Researcher: The target is a bacterial DUF1273 family protein.

Target sequence: MQAFLTGHRNIDRTRKRDIKRLIEAALYQYDIDRVYCGMARGFDLVAADVLQNLGIKVFAVLPCRPQFQCYKWTKDDKDYYNKVLNLCTNKVVLTDKYYDGCLNQRNLWMIARSQVCISCYDGRKSGGTYHAINHSRHLDRINFDPVLKQISLIERAYVQLNLF

Starting minibinder: MNLSEPQRAFLRNMVADFLEVIREGGSSEAARQRRERFHLAVLAFSEEKGKTDPTARRWAAELKRAAGDDRAVEAVLQTMYRVLEQ

Predicted structure:
């Protein structure tokens, strides 16, 4: 199975133990052999780092070239991004420069190719994580709620019936 | 059409990928789910751009109506691809 990552940007390496619990639970629950990562700050990088330490293939799906995605990131964030990127087994760059909506388009690209969503989401009804989850309800999902510190399995919904 | 060149290129590539998935065919649950995933991704993009672009709005409506009929979906995608490669 192939999975994609989505989660909040305010998740840093101090939460790595909790993210490791999430990733280990995901690998137990699903036969995952490849994970798509959008390389966003926060959850994406921490989860990708954990996956790589466990020997799971991480495919970097870049919304734009690194110099444009990481524009005005701190040196520490850029260094972590580059560490994770260098260990990715594959990379795709979807466009040259950053443009409005390219992050959401990157998510749609990953969702089309994934069977499972691995998320770090607190239930808020706004932001990029909410939008990625909202467009992937047809996928099984395993979530870590960073507020409640709980891991949950969410079964896919029959979204096809809602298209008519 | 109000799509920027990067937006046109993205949608054109996703439509091309979905056309390949349709043409692969197959009656297994895995094959149907693969077509469904690409259908929902192309539909999601078309619905978002349809808020400001009448052409994308029409494509979203056509993709919804074609759901469950692979020949109808392929016909919509071929029309979209033809417009997007111009």

Modeller: Every structure and binding outcome discussed here is a computational prediction, not a measurement.

Researcher: The first design changes the binder's proline 6 to valine, glutamate 36 to arginine, phenylalanine 38 to valine and leucine 40 to isoleucine. Is that enhancing, neutral or detrimental for affinity?

Modeller: Strongly detrimental, as predicted, so the starting design remains the parent. There, Pro6 rests against target Tyr99, Phe38 against Ala112 and Arg113, and Leu40 against His138 and Val159, while Glu36 has no lasting partner. The variant cannot be placed reliably. Shrinking Phe38 may leave a gap, but the four effects cannot be separated.

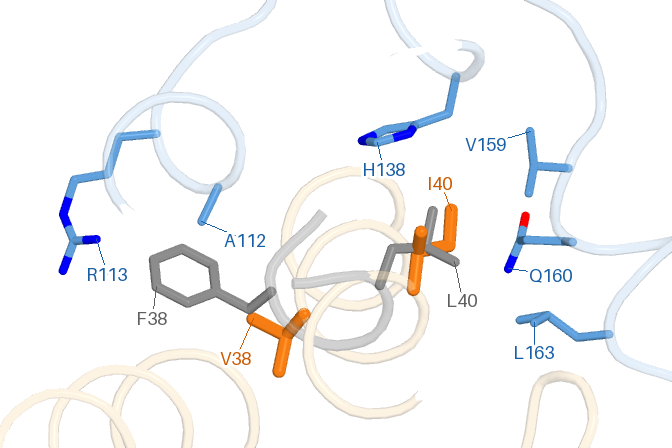
Leucine 40 to isoleucine and phenylalanine 38 to valine, overlaid on the parent's pose near target Ala112, Arg113, His138 and Val159, with old side chains gray, new ones orange and target residues blue. In every panel, a dashed line is a polar contact in that particular model; the description keeps to bonds found in a majority of the models.

Researcher: Does changing aspartate 70 to proline leave the target bound more firmly?

Modeller: Yes, more firmly in the prediction, and this becomes the parent. Neither residue, in helix 4, steadily touches the target, so contacts don't explain the gain. Proline may stiffen the start of the helix.

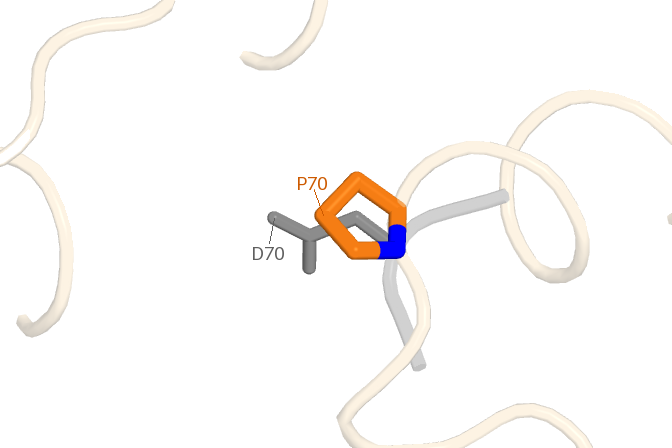
Aspartate 70 to proline, with no target residue near enough to draw.

Researcher: Assess whether glutamate 36 to arginine alone damages binding.

Modeller: It does; predicted binding suffers badly, and the parent stays. Glu36, in helix 2, only grazes target Val159 and Leu161, yet with arginine no dependable pose emerges. Such faint contacts don't account for the loss.

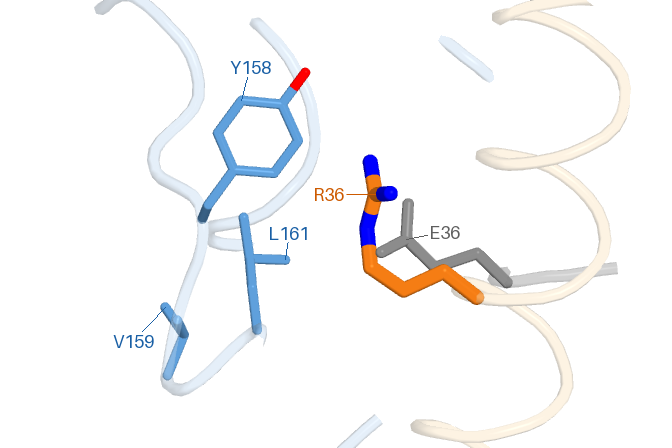
Glutamate 36 to arginine, beside target Tyr158, Val159 and Leu161.

Researcher: How would you classify proline 6 to valine, aspartate 17 to glutamate, arginine 37 to isoleucine and glycine 68 to lysine together?

Modeller: Strongly detrimental to modelled affinity, so none is kept. The binder sits differently. Arg37 lies against target Ala112 and hydrogen-bonds to the Ser114 backbone; Ile37, whose side chain cannot make that bond, meets Ile111, Ala112, His138 and Leu161. Position 6 moves from target Tyr99 to Thr95 and Asp96, position 68 loses a faint touch on Phe164, and Glu17 retains the salt bridge to Arg113. Losing the backbone bond plausibly contributes.

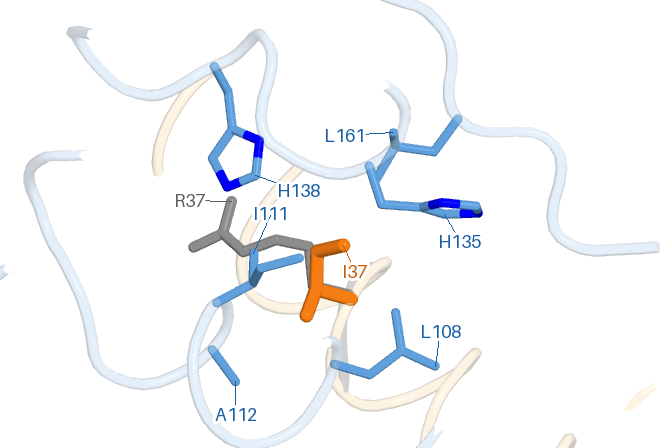
Arginine 37 to isoleucine, with the old binder overlaid on the new pose, near target Ile111, Ala112, His138 and Leu161.

Researcher: Is the target held more firmly with arginine 8 to lysine, histidine 39 to tyrosine, alanine 41 to serine and alanine 56 to glutamine?

Modeller: Yes, the computed hold is firmer, and all four carry forward. In helix 2, Ala41 simply rests on target Ala112, whereas Ser41 contacts Leu108 and hydrogen-bonds to the backbones of both. Tyr39 keeps histidine's contact with target Leu161 and adds Leu163. Binder Phe18, Arg32 and Arg35 now engage the target's terminal Phe164, though Leu40 leaves Val159. Positions 8 and 56 make no steady contact, so serine and tyrosine are likelier contributors, but neither is isolated.

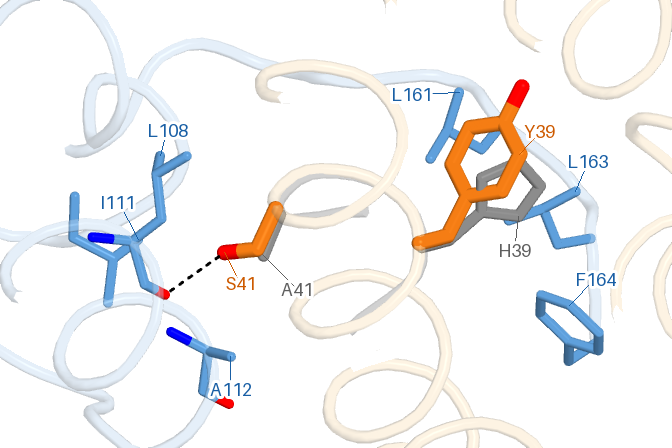
Alanine 41 to serine and histidine 39 to tyrosine, near target Leu108, Ala112, Leu161 and Leu163.

Researcher: Does glutamate 36 to arginine with threonine 79 to arginine damage binding?

Modeller: It doesn't; predicted binding is about stable, and the parent stays. Glu36 leans on target Leu161; Arg36 does too, while hydrogen-bonding to its backbone and reaching Leu163. Position 79 has no steady partner either way. Arg36 may be tolerated now because the target's tail is better supported, although Arg79 could also matter.

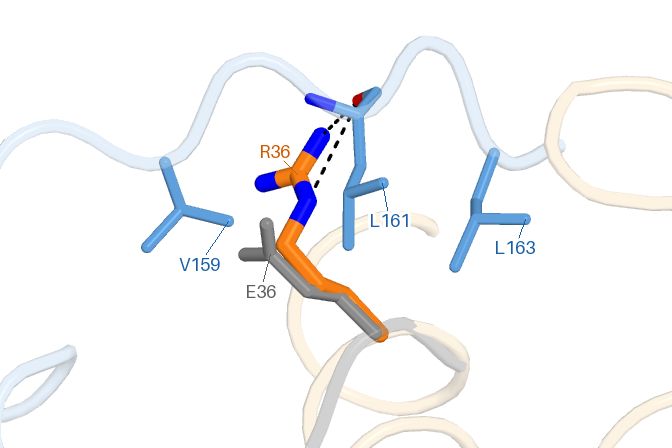
Glutamate 36 to arginine, beside target Val159, Leu161 and Leu163.

Researcher: Is aspartate 69 to serine enhancing, neutral or detrimental?

Modeller: Neutral in the prediction, and it isn't kept. Either loop residue just brushes target Leu163. Binder Arg35 loses its hydrogen bond to the Phe164 backbone, and Leu40 its contact with Leu161, at little apparent cost.

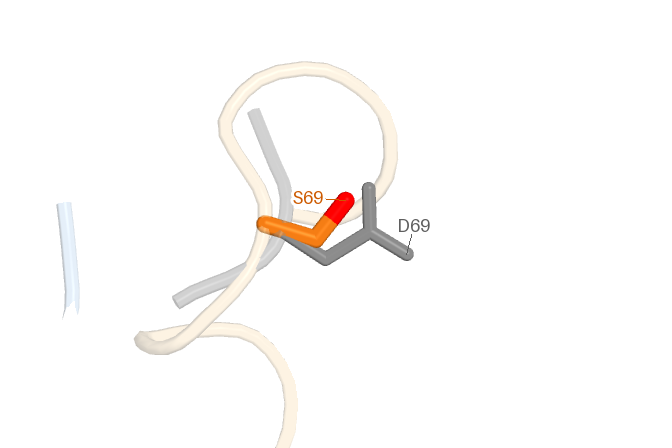
Aspartate 69 to serine, with no target residue near enough to draw.

Researcher: I'm curious whether glutamate 36 to arginine with lysine 49 to tyrosine holds the target more firmly than the parent does.

Modeller: Yes, more firmly as modelled, making this the new parent. Lys49, in helix 2, hardly reaches target Gln105, whereas Tyr49 hydrogen-bonds to it. Arg36 keeps the contact with target Leu161 and adds Val159, nonpolar partners that suit its long carbon stem. Arg36 has brought no gain before, which points toward the tyrosine without proving it.

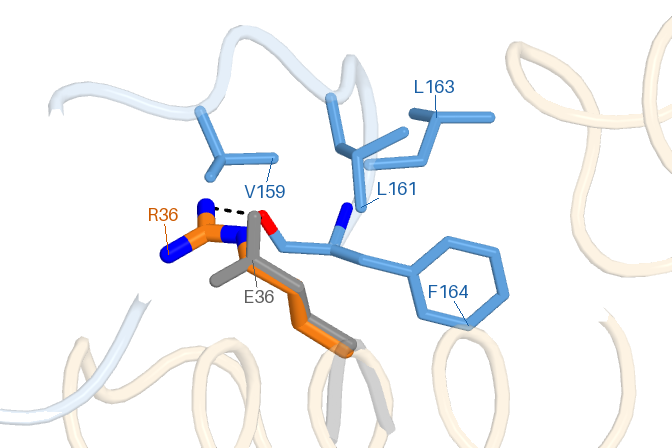
Glutamate 36 to arginine, near target Val159, Leu161, Leu163 and Phe164.

Researcher: Assess whether aspartate 69 to glutamate harms binding.

Modeller: It doesn't; binding is expected to stay level, and the parent stands. The longer acid loses a marginal touch on target Leu163, suggesting that this loop side chain contributes little.

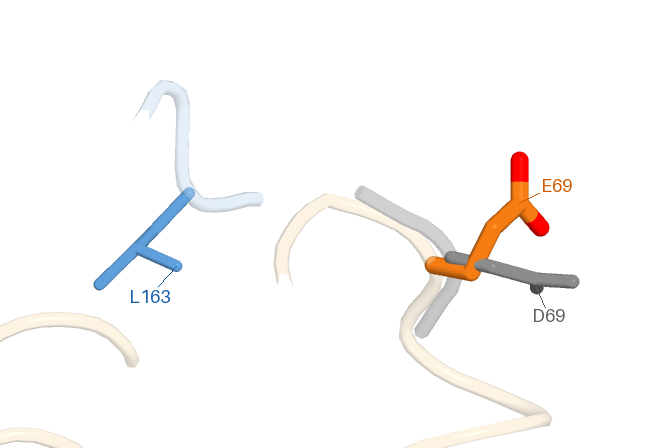
Aspartate 69 to glutamate, near target Leu163.

Researcher: Classify the combined effect of phenylalanine 10 to isoleucine, arginine 32 to glutamate, phenylalanine 38 to valine and aspartate 69 to serine.

Modeller: Strongly detrimental to predicted affinity, so the parent remains. Its Phe10 lies against target Gln105 and Trp109, Arg32 against Phe164, and Phe38 against Ala112 and Arg113, while Asp69 skims Leu163. The variant has no trustworthy pose. Ser69 alone is neutral in an earlier parent, so suspicion falls on the two lost rings and the charge reversal.

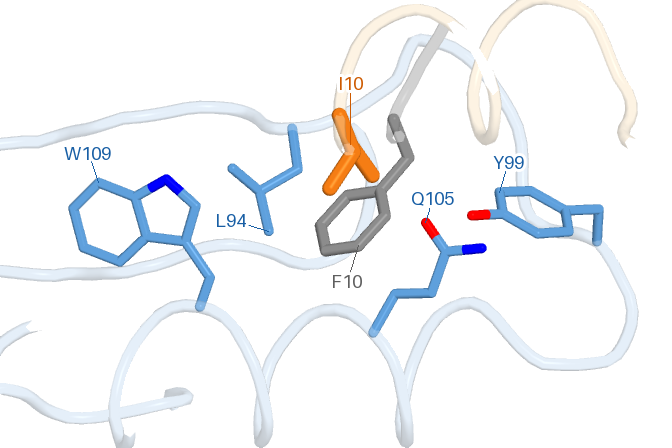
Phenylalanine 10 to isoleucine, near target Leu94, Tyr99, Gln105 and Trp109.

Researcher: Is binding firmer with phenylalanine 18 to tyrosine, arginine 36 to threonine, phenylalanine 45 to leucine and valine 73 to glutamate?

Modeller: No, it is predicted to be less firm, and none is kept. Target Phe164 loses its contacts with binder positions 18, 32, 35 and 73, and Glu73 only grazes Leu161. Thr36 keeps target Leu161 but drops Val159, and position 45 trades Gln105 for Leu108. New contacts from binder Phe10 to Leu94 and Ala67 to Leu161 don't compensate. Added polarity around the Phe164 ring is one possible cause.

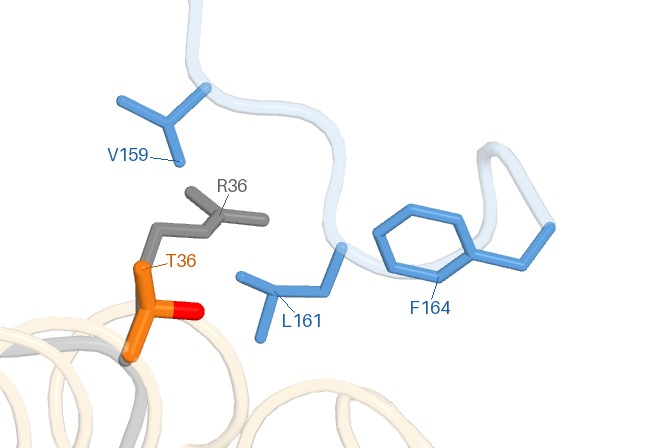
Arginine 36 to threonine, near target Val159, Leu161 and Phe164.

Researcher: Does leucine 40 to phenylalanine damage binding?

Modeller: It doesn't; computed binding is about the same, so the parent stays. The larger ring keeps leucine's contact with target His138 and adds Leu161. Binder Ser41 gains contact with Ala112 while Arg37 loses a hydrogen bond to that residue's backbone, so the effects may cancel.

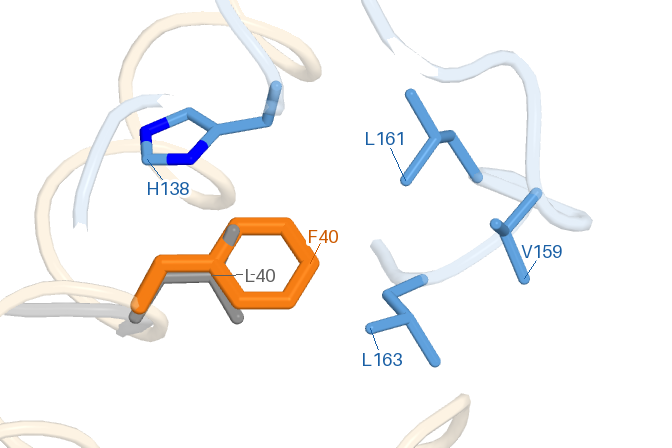
Leucine 40 to phenylalanine, near target His138, Val159, Leu161 and Leu163.

Researcher: And phenylalanine 18 to arginine: enhancing, neutral or detrimental?

Modeller: Strongly detrimental in the prediction, and it is dropped. Phe18, in helix 1, sits against target Phe164; with arginine, the binder finds no reliable placement. A charge is probably hard to accommodate in these nonpolar surroundings.

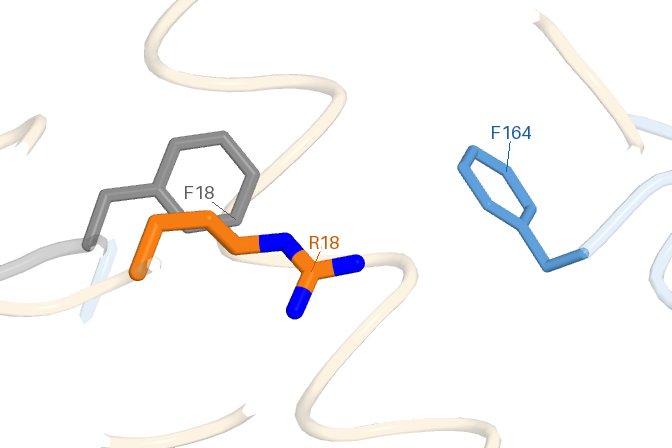
Phenylalanine 18 to arginine, beside target Phe164.

Researcher: Does phenylalanine 18 to leucine leave the target bound more firmly?

Modeller: No, about as firmly in the model, so Phe18 stays. Leucine has no steady contact with target Phe164, so that contact looks dispensable. Given arginine's result, and tyrosine's presence in a weaker design, nonpolar character may be what matters, perhaps for the binder's own packing.

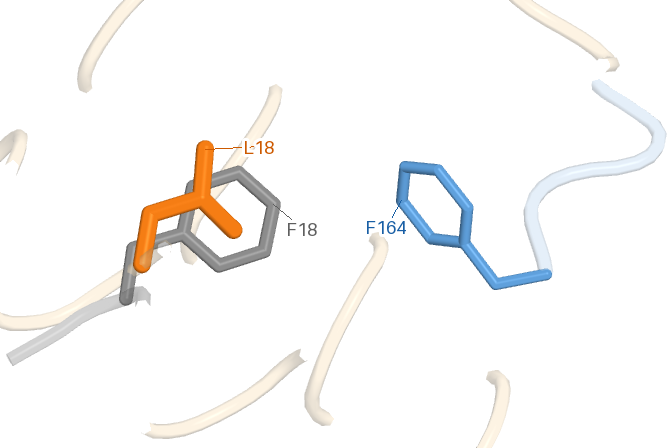
Phenylalanine 18 to leucine, beside target Phe164.

Researcher: Assess whether glutamine 33 to arginine with glycine 68 to alanine damages binding.

Modeller: It doesn't; predicted binding holds steady, and the parent is retained. Gln33 scarcely meets target Arg156, and Arg33 brings a like charge close to it with no evident net penalty. Gly68 brushes target Asn162 and Leu163, Ala68 only Asn162. Both positions seem peripheral.

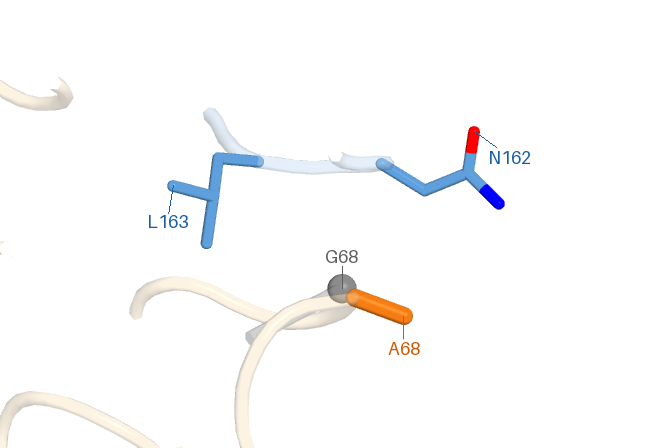
Glycine 68 to alanine, near target Asn162 and Leu163.

Researcher: Which design is best overall?

Modeller: The one combining aspartate 70 to proline, arginine 8 to lysine, histidine 39 to tyrosine, alanine 41 to serine, alanine 56 to glutamine, glutamate 36 to arginine and lysine 49 to tyrosine. It is predicted to bind far better than the start, with a confidently modelled interface.

Final sequence: MNLSEPQKAFLRNMVADFLEVIREGGSSEAARQRRRRFYLSVLAFSEEYGKTDPTQRRWAAELKRAAGDPRAVEAVLQTMYRVLEQ

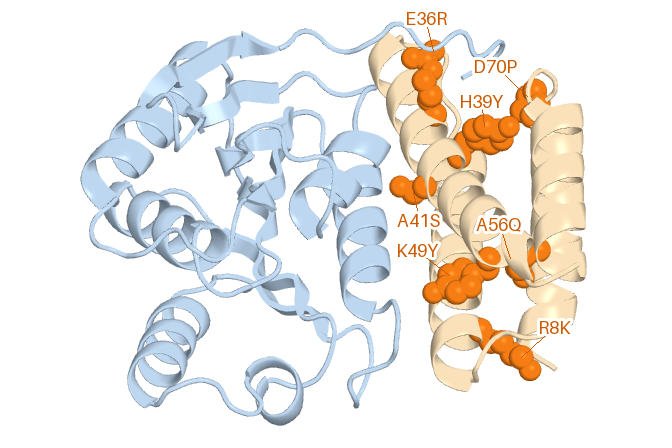
The final complex, with the target pale blue, the binder pale orange and side chains differing from the start as orange spheres.

Researcher: What does this target want from a binder?

Modeller: The predictions favor broad nonpolar contact secured by a few polar bonds. In binder helix 1, Pro6 and Gln7 meet target Tyr99, hydrophobic Phe10 and Met14 cover Trp109, and acidic Asp17 pairs with Arg113. In helix 2, aromatic Phe38 covers target Ala112 and Arg113, leucine or phenylalanine at 40 meets His138, and small Ala44 fits against Leu108 and His135. Binder Arg37 and Ser41 donate hydrogen bonds to the target backbone, while Phe45 and Tyr49 engage Gln105.

They also favor cradling the target's tail, from Val159 to Phe164, with binder Tyr39, Pro70, Val73, a nonpolar residue at 18 and arginines at 32, 35 and 36, though Arg36 is tolerated only in the later designs. Positions 33, 68 and 69 allow some variation. The predictions argue against arginine at 18 and, less certainly because those changes come in groups, against shrinking the interface phenylalanines, removing Arg37 or placing acids around target Phe164.